Mutating a nanobody against a Shewanella Hfx-Cass5 protein

The target is an integron cassette protein Hfx-Cass5 domain-containing protein from Shewanella.

Target sequence, possibly a single domain: MEVIERVEILENNQLIVVLASGGDPSYQYIYREAAEVNWDNNLKAFKSPPPREWSHSDWFHHIIKVAKNCSINLSLNNETTWVNIPNNVKEQMLVCKNT

Starting nanobody, numbered sequentially like the target: QVQLVESGGGLVQTGDSLRLSCAASGRTSRVYAMGWFRQAPGKERELVAAINLEFGRTYYADFAKGRFTISRDNAKNMLYLRMSSLKPEDTAVYYCAASRSPYRRMTEEDVNYWGQGTQVTVSS

This is the structural model for those sequences.
Amino acid sequence: MEVIERVEILENNQLIVVLASGGDPSYQYIYREAAEVNWDNNLKAFKSPPPREWSHSDWFHHIIKVAKNCSINLSLNNETTWVNIPNNVKEQMLVCKNT
Amino acid sequence: QVQLVESGGGLVQTGDSLRLSCAASGRTSRVYAMGWFRQAPGKERELVAAINLEFGRTYYADFAKGRFTISRDNAKNMLYLRMSSLKPEDTAVYYCAASRSPYRRMTEEDVNYWGQGTQVTVSS
């Protein structure tokens, strides 16, 4: 179980999902399975591209799904911080996707 | 790593219907979008239709809307294009395309894997 410390939209419009643990070097290999998600070792985060068609919430759900496929179970809790995330986008991210 | 094999092309008459199939094999777990492109003689290859594999969202070029339907069978790794009300201007080589990028409005630059193409000829 990996606790999500922070969810943030950066100034360049990329989404990051920062891990409380600081992650593991093996997380760099997520790019092999992900659409366009990388591990940023400086930020200790999984990072999306800037949106093109997929919304930030779409990229968030993709990060959760592809991490799980790599045996990385990401979880939110009541201490997770939300930086530069509009309330409607946060609500979309909290919706459980079924596909 | 991913092989795409099209089938179902052929010679048909104006107004006919035709279903193209694309069998995907190999390491398909990293494919996030699939689609169909076509290329008529002397023209640039153009997107016909595409589907995002994670969310099932579709895109159709204007000329395909209302006449063509893209669909996917996840269990069989099959992509289909059902074409109806065919016109002579639909005559082209049709290519199955797969991308590791998730975009339904797929460009040629997005495509990682191409099929060999299947000829569709629509006579008057």
């Amino acid at each position: 179980m990996e606790v999500i410390e922070r969810v943030e939209i950066l100034e360049n419009n990329q989404l990051i999902v920062v891990l409380a643990s600081g992650g593991d070097p093996s997380y760099q290999y997520i790019y092999r399975e992900a659409a366009e998600v990388n591990w940023d070792n400086n930020l200790k985060a999984f990072k999306s591209p800037p949106p093109r068609e997929w919304s930030h919430s779409d990229w968030f759900h993709h990060i959760i799904k592809v991490a799980k496929n790599c045996s990385i179970n990401l979880s939110l809790n009541n201490e997770t911080t939300w930086v530069n995330i509009p309330n409607n986008v946060k609500e979309q991210m909290l919706v459980c996707k079924n596909t | 790593q991913v092989q795409l094999v099209e089938s179902g092309g052929g010679l048909v008459q104006t107004g006919d219907s035709l279903r193209l199939s694309c069998a995907a094999s190999g390491r398909t777990s990293r494919v996030y979008a699939m689609g169909w492109f076509r290329q008529a003689p002397g023209k640039e290859r153009e997107l016909v239709a595409a589907i995002n594999l994670e969310f099932g969202r579709t895109y159709y070029a204007d000329f395909a809307k209302g006449r063509f339907t893209i669909s996917r069978d996840n269990a069989k790794n099959m992509l289909y294009l059902r074409m109806s009300s065919l016109k002579p201007e639909d005559t082209a080589v049709y290519y199955c395309a797969a991308s590791r990028s998730p975009y339904r409005r797929m460009t040629e630059e997005d495509v990682n894997y191409w099929g060999q193409g299947t000829q569709v000829t629509v006579s008057s």

All structures and outcomes here come from computational prediction of the interface, not from measurement.

The first variant is E54F. In the binder's CDR2, E54 rests against target W54 and H62 and hydrogen-bonds to the histidine. Applied to the starting design, our first incumbent, E54F is predicted to disfavor binding strongly. No reliable complex emerges. A bulky ring without polar groups probably suits this spot poorly.

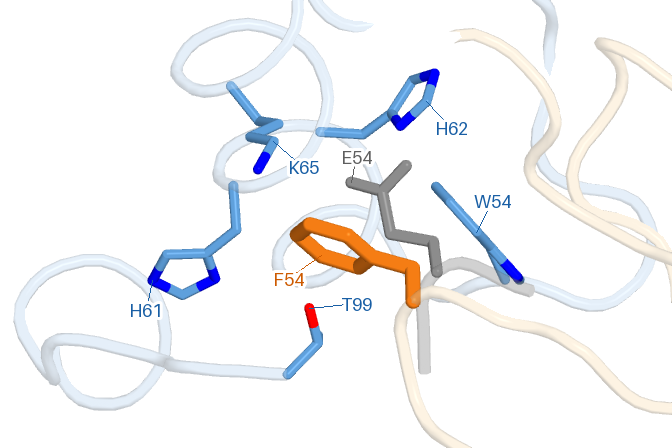
E54F near target W54, H62 and K65, with the old side chain gray, the new one orange and target residues blue. Only one of the repeated predictions is pictured each time, with dashes for its possible hydrogen bonds; a bond that most other predictions lack is treated as absent in the text.

Next comes R27N+Y32R, in CDR1. Binder R27 forms a salt bridge with target E33, while Y32 hydrogen-bonds to that residue's backbone and lies against target E33, A34, A35 and H62. Under R27N+Y32R, predicted binding is much worse. The binder's placement becomes uncertain. Losing either the charge pair or the ring could be responsible.

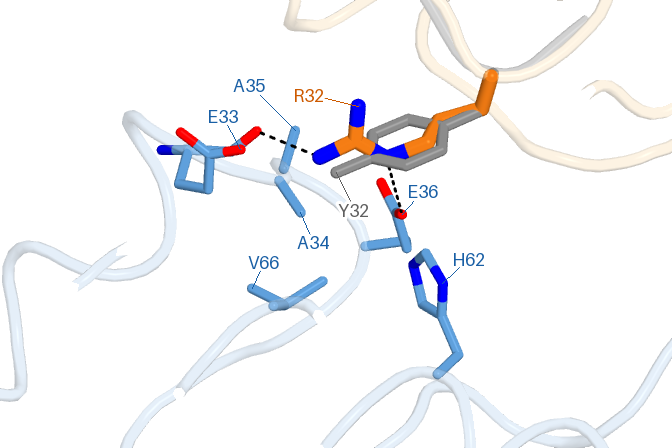
Y32R beside target E33, A34, A35 and H62.

In S29P+Y103W, binder S29 only grazes target E33, whereas Y103 in CDR3 hydrogen-bonds to target E36 and contacts E36, R52, E53 and W59. The computed verdict on binding is strongly unfavorable. The variant has no dependable pose. Tryptophan may be too large for the site, or proline may distort CDR1.

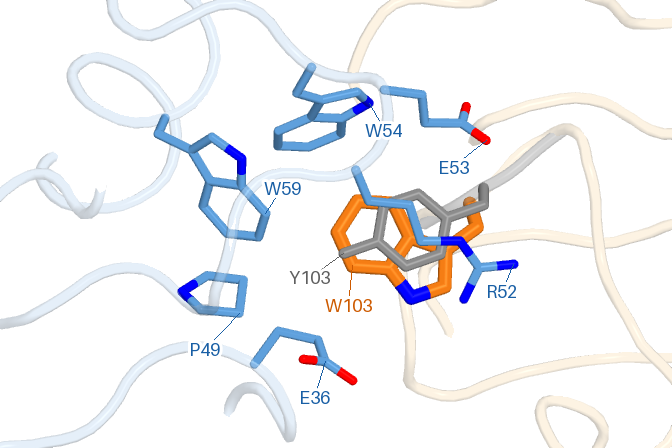
Y103W among target E36, R52, E53 and W59.

Now take N52D+R104T. Binder N52 leans on target W54, and R104 hydrogen-bonds through its backbone to target E53. Predicted affinity improves over the incumbent, and both mutations are carried forward. D52 adds a hydrogen bond to target W54, while T104 keeps the backbone bond and adds another to target E53. Elsewhere, binder S29 bonds to target E33, though binder E54 and Y103 lose their packing on target H62 and W59, respectively. Short polar side chains seem well placed here, but neither mutation can take the credit alone.

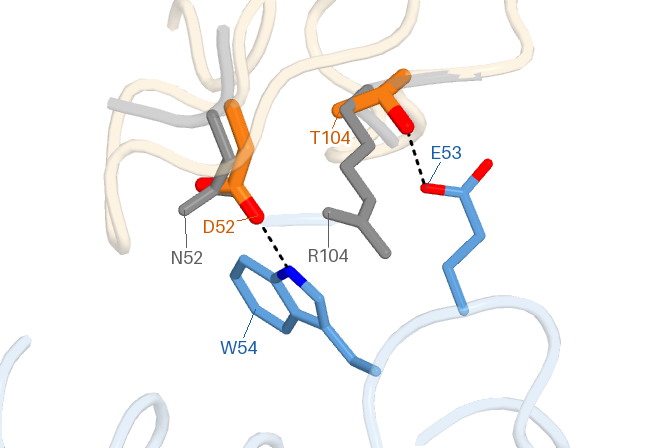
N52D+R104T with target E53 and W54.

R57E+P102R alters binder R57, which pairs with target D58, and P102, which nestles against target A35, W54 and W59. If these mutations are introduced, binding is expected to weaken sharply. No trustworthy arrangement is found. Glutamate would face a like charge, and arginine would bring a long, charged chain into a largely nonpolar patch, so either could do harm.

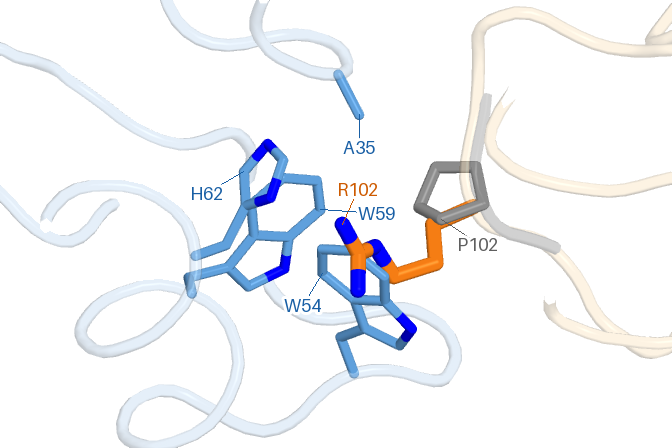
P102R, laid onto the earlier design's pose, near target A35, W54 and W59.

Y32F+S101D removes two binder hydroxyls: Y32 bonds to the backbone of target E33, and S101 to target E36. Applied to the incumbent, the pair is predicted to be roughly binding-neutral. F32 still covers target A34, A35 and H62 but lets go of target E33, as does binder S29. D101 sits near the like-charged target E36. The contacts look poorer and do not explain the tolerance, though the ring at 32 may matter more than its hydroxyl.

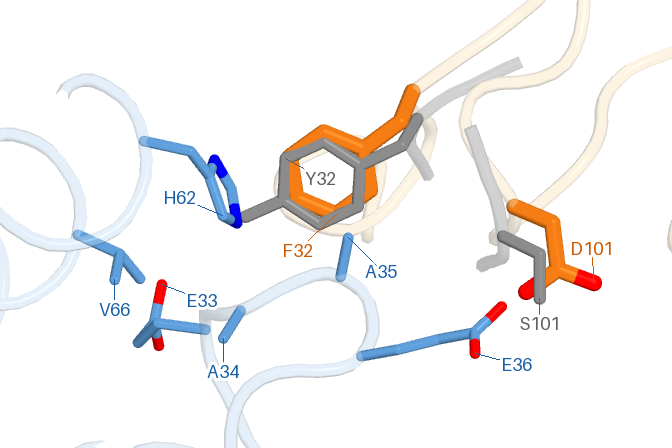
Y32F+S101D near target E33, A34, A35, E36 and H62.

D52V changes only the binder aspartate that touches and hydrogen-bonds to target W54. Under D52V, modelled binding is far worse. Valine still touches the tryptophan but cannot bond to it, and the link from binder S29 to target E33 also disappears. Since asparagine served without that bond to the tryptophan, polarity or an unbranched shape may matter as well.

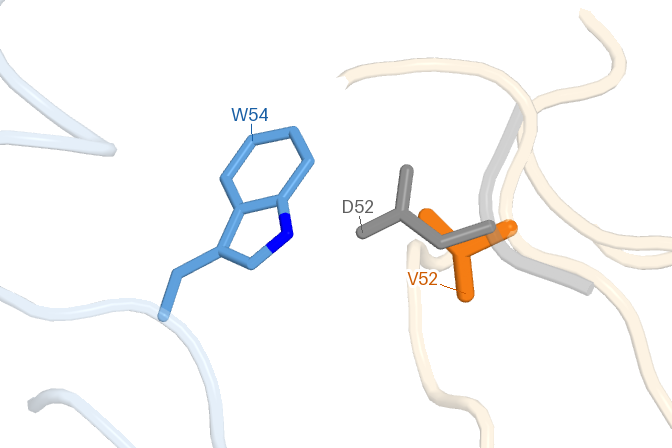
D52V against target W54.

P102V+T104S makes two modest substitutions in CDR3. Binder P102 contacts target A35, W54 and W59, and T104 bonds twice to target E53. When the pair is evaluated, the prediction is highly unfavorable. The complex cannot be modelled with confidence. Serine retains a hydroxyl, so suspicion falls on losing proline's loop-stiffening ring, though that mutation is not tested alone.

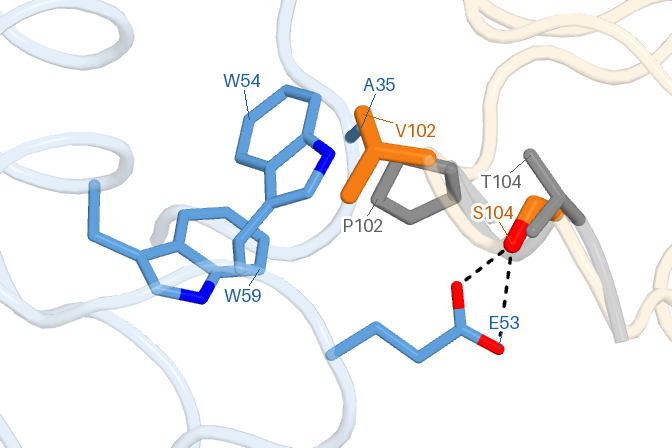
P102V+T104S with target A35, E53, W54 and W59.

F55R+Y103N replaces two binder aromatics. F55 lies on target W54 and D58, while Y103 bonds to target E36 and touches E36, R52 and E53. Predicted affinity declines steeply from the incumbent. There is no convincing pose to inspect. Giving up one or both broad ring surfaces is a plausible cause.

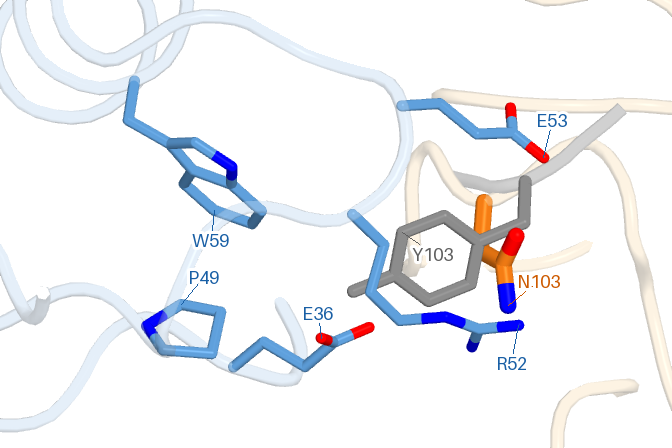
Y103N near target E36, R52 and E53.

D52F+R57K returns to CDR2, where binder D52 bonds to target W54 and R57 pairs with target D58. If it is introduced, binding is predicted to fall greatly. The docking is left unresolved. Lysine preserves the charge, so phenylalanine is the likelier culprit, in keeping with the valine result, but a shorter reach at 57 could contribute.

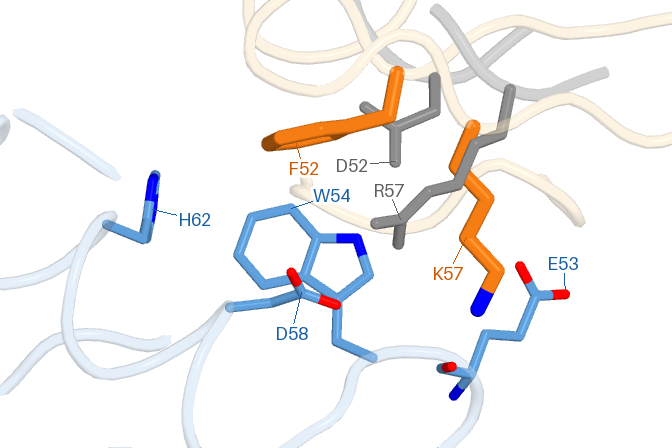
D52F+R57K near target W54 and D58.

In A33T+D110E, binder A33 has no stable contact with the target, and D110 in CDR3 forms a salt bridge with target R52. Applied to the incumbent, the pair leaves predicted binding about the same, and neither mutation is kept. T33 remains uninvolved, E110 preserves the bridge, and binder P102 gains contact with target E36. Either acid apparently reaches the arginine.

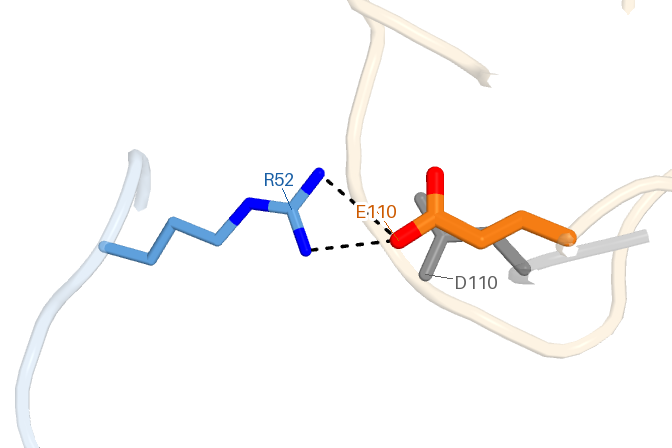
D110E beside target R52.

S101R replaces the binder serine that hydrogen-bonds to target E36. Under S101R, predicted binding is better, and this variant becomes the incumbent. R101 lies along target E36 and forms a salt bridge with it. That pairing presumably outweighs the loss of bonds from binder S29 and E54 to target E33 and H62, and of binder Y103's packing on target E36. Positive charge seems helpful without being essential, since aspartate was tolerated alongside Y32F.

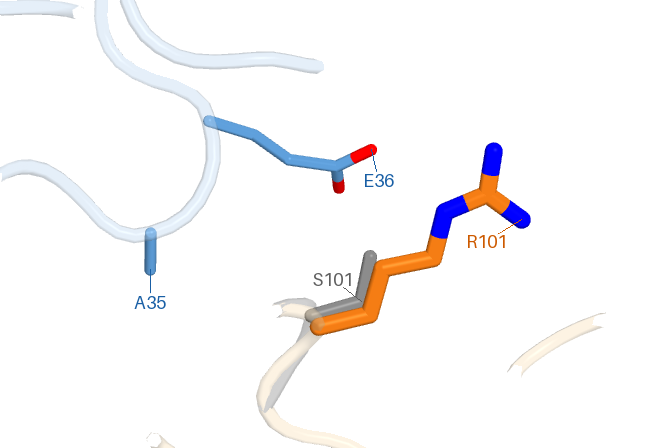
S101R next to target A35 and E36.

S29L+Y103R changes binder S29, now just brushing target E33, and Y103, which bonds to target E36 and rests on R52 and E53. Its computed effect on binding is very unfavorable. L29 makes no lasting contact, and R103 presses against the like-charged target R52. Binder R105 and D110 lose their links to that arginine, and binder R101 loses its bridge to target E36. Repulsion may be unsettling CDR3 as a whole.

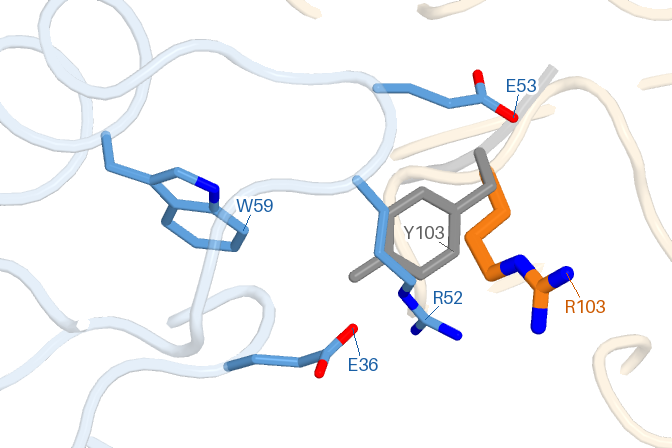
Y103R with target E36, R52 and E53.

Y103K isolates that same binder tyrosine, with its bond to target E36 and packing on R52 and E53. Predicted affinity declines from the incumbent. K103 hardly reaches target R52 and E53, and binder R105 and D110 again release target R52. Taken with the tryptophan, asparagine and arginine variants, this suggests that tyrosine's particular combination of ring and hydroxyl fits the site.

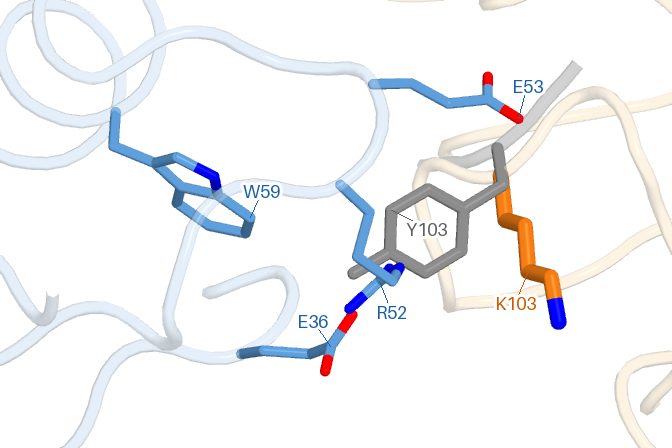
Y103K with target E36, R52 and E53.

R30E reverses a charge in CDR1, where binder R30 touches target R32 and hydrogen-bonds to its backbone. If R30E is introduced, binding is expected to stay about the same, so the incumbent stands. E30 makes no persistent contact, while binder Y103 regains its packing on target E36. The arginine's contacts seem to contribute little overall.

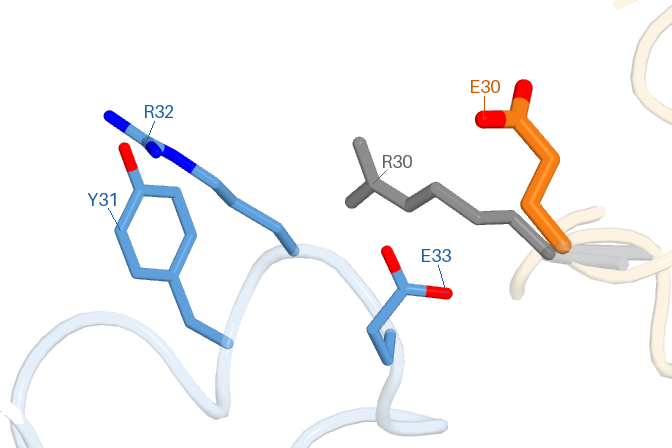
R30E near target Y31, R32 and E33.

R30G+D110E removes that binder side chain from target R32 altogether and lengthens the acid paired with target R52. Applied to the incumbent, it is predicted to favor binding, and both mutations are retained. G30 only skims target E33, and E110 keeps the salt bridge. Binder S29 bonds to target E33 again, and binder R100 bonds to the backbone of target R32. Glycine may make room for these neighbors. D110E was neutral alongside A33T, which hints at glycine's role without proving it.

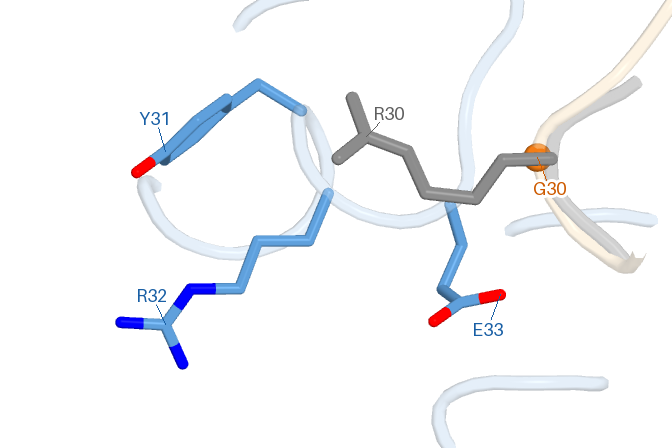
R30G near target Y31, R32 and E33.

Y32A+Y103R replaces two binder tyrosines: Y32 spans target E33, A34, A35 and H62, and Y103 contacts target E36, R52 and E53. Under this pair, modelled binding is much worse. A32 falls out of contact, and R103 again crowds target R52. Binder E54 trades a salt bridge with target K65 for contacts with H62, and binder R57 approaches the like-charged target K97. Lost ring packing and charge repulsion probably both contribute.

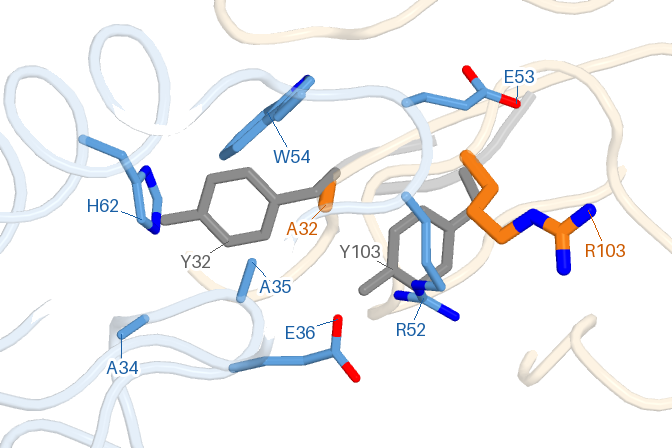
Y32A+Y103R near target A34, A35, E36, R52, E53 and H62.

The best design overall carries R30G+N52D+S101R+R104T+D110E. It is predicted to bind far better than the starting nanobody, with a confidently modelled interface.

Final sequence: QVQLVESGGGLVQTGDSLRLSCAASGRTSGVYAMGWFRQAPGKERELVAAIDLEFGRTYYADFAKGRFTISRDNAKNMLYLRMSSLKPEDTAVYYCAASRRPYTRMTEEEVNYWGQGTQVTVSS

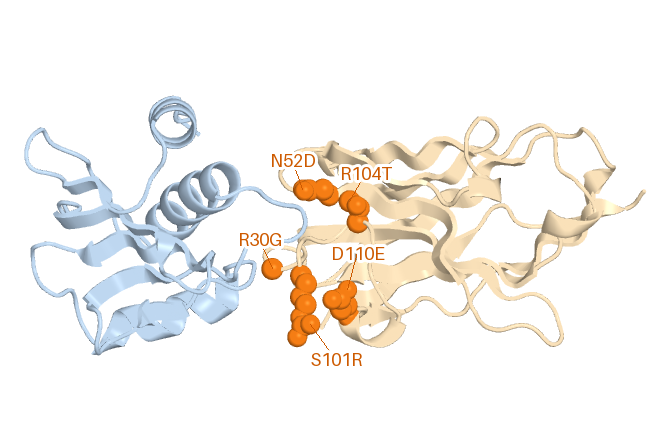
The final complex, with the target pale blue, the binder pale orange and side chains that differ from the start as orange spheres.

Against this target, the predictions favor a CDR3 that matches the charged loop residues. Binder R101 pairs with target E36, an acid at binder 110 pairs with target R52, and Y103 touches both. Binder T104 bonds to target E53, and the backbone of binder R105 holds target R52 and E53. Binder P102 fits against target A35, W54 and W59.

In CDR2, they favor a small polar residue at 52, with aspartate bonding to target W54, and glutamate at 54, near target W54 and K65. Binder F55 on target W54 and R57 opposite target D58 are also worth keeping, although they were only changed in pairs. In CDR1, they favor an aromatic ring at 32 over target A34, A35 and H62, while position 30 needs no side chain.

The predictions argue against hydrophobic replacements at binder 52 and 54, positive charge at 103 beside target R52, and, less conclusively, giving up the proline at 102 or the ring at 32.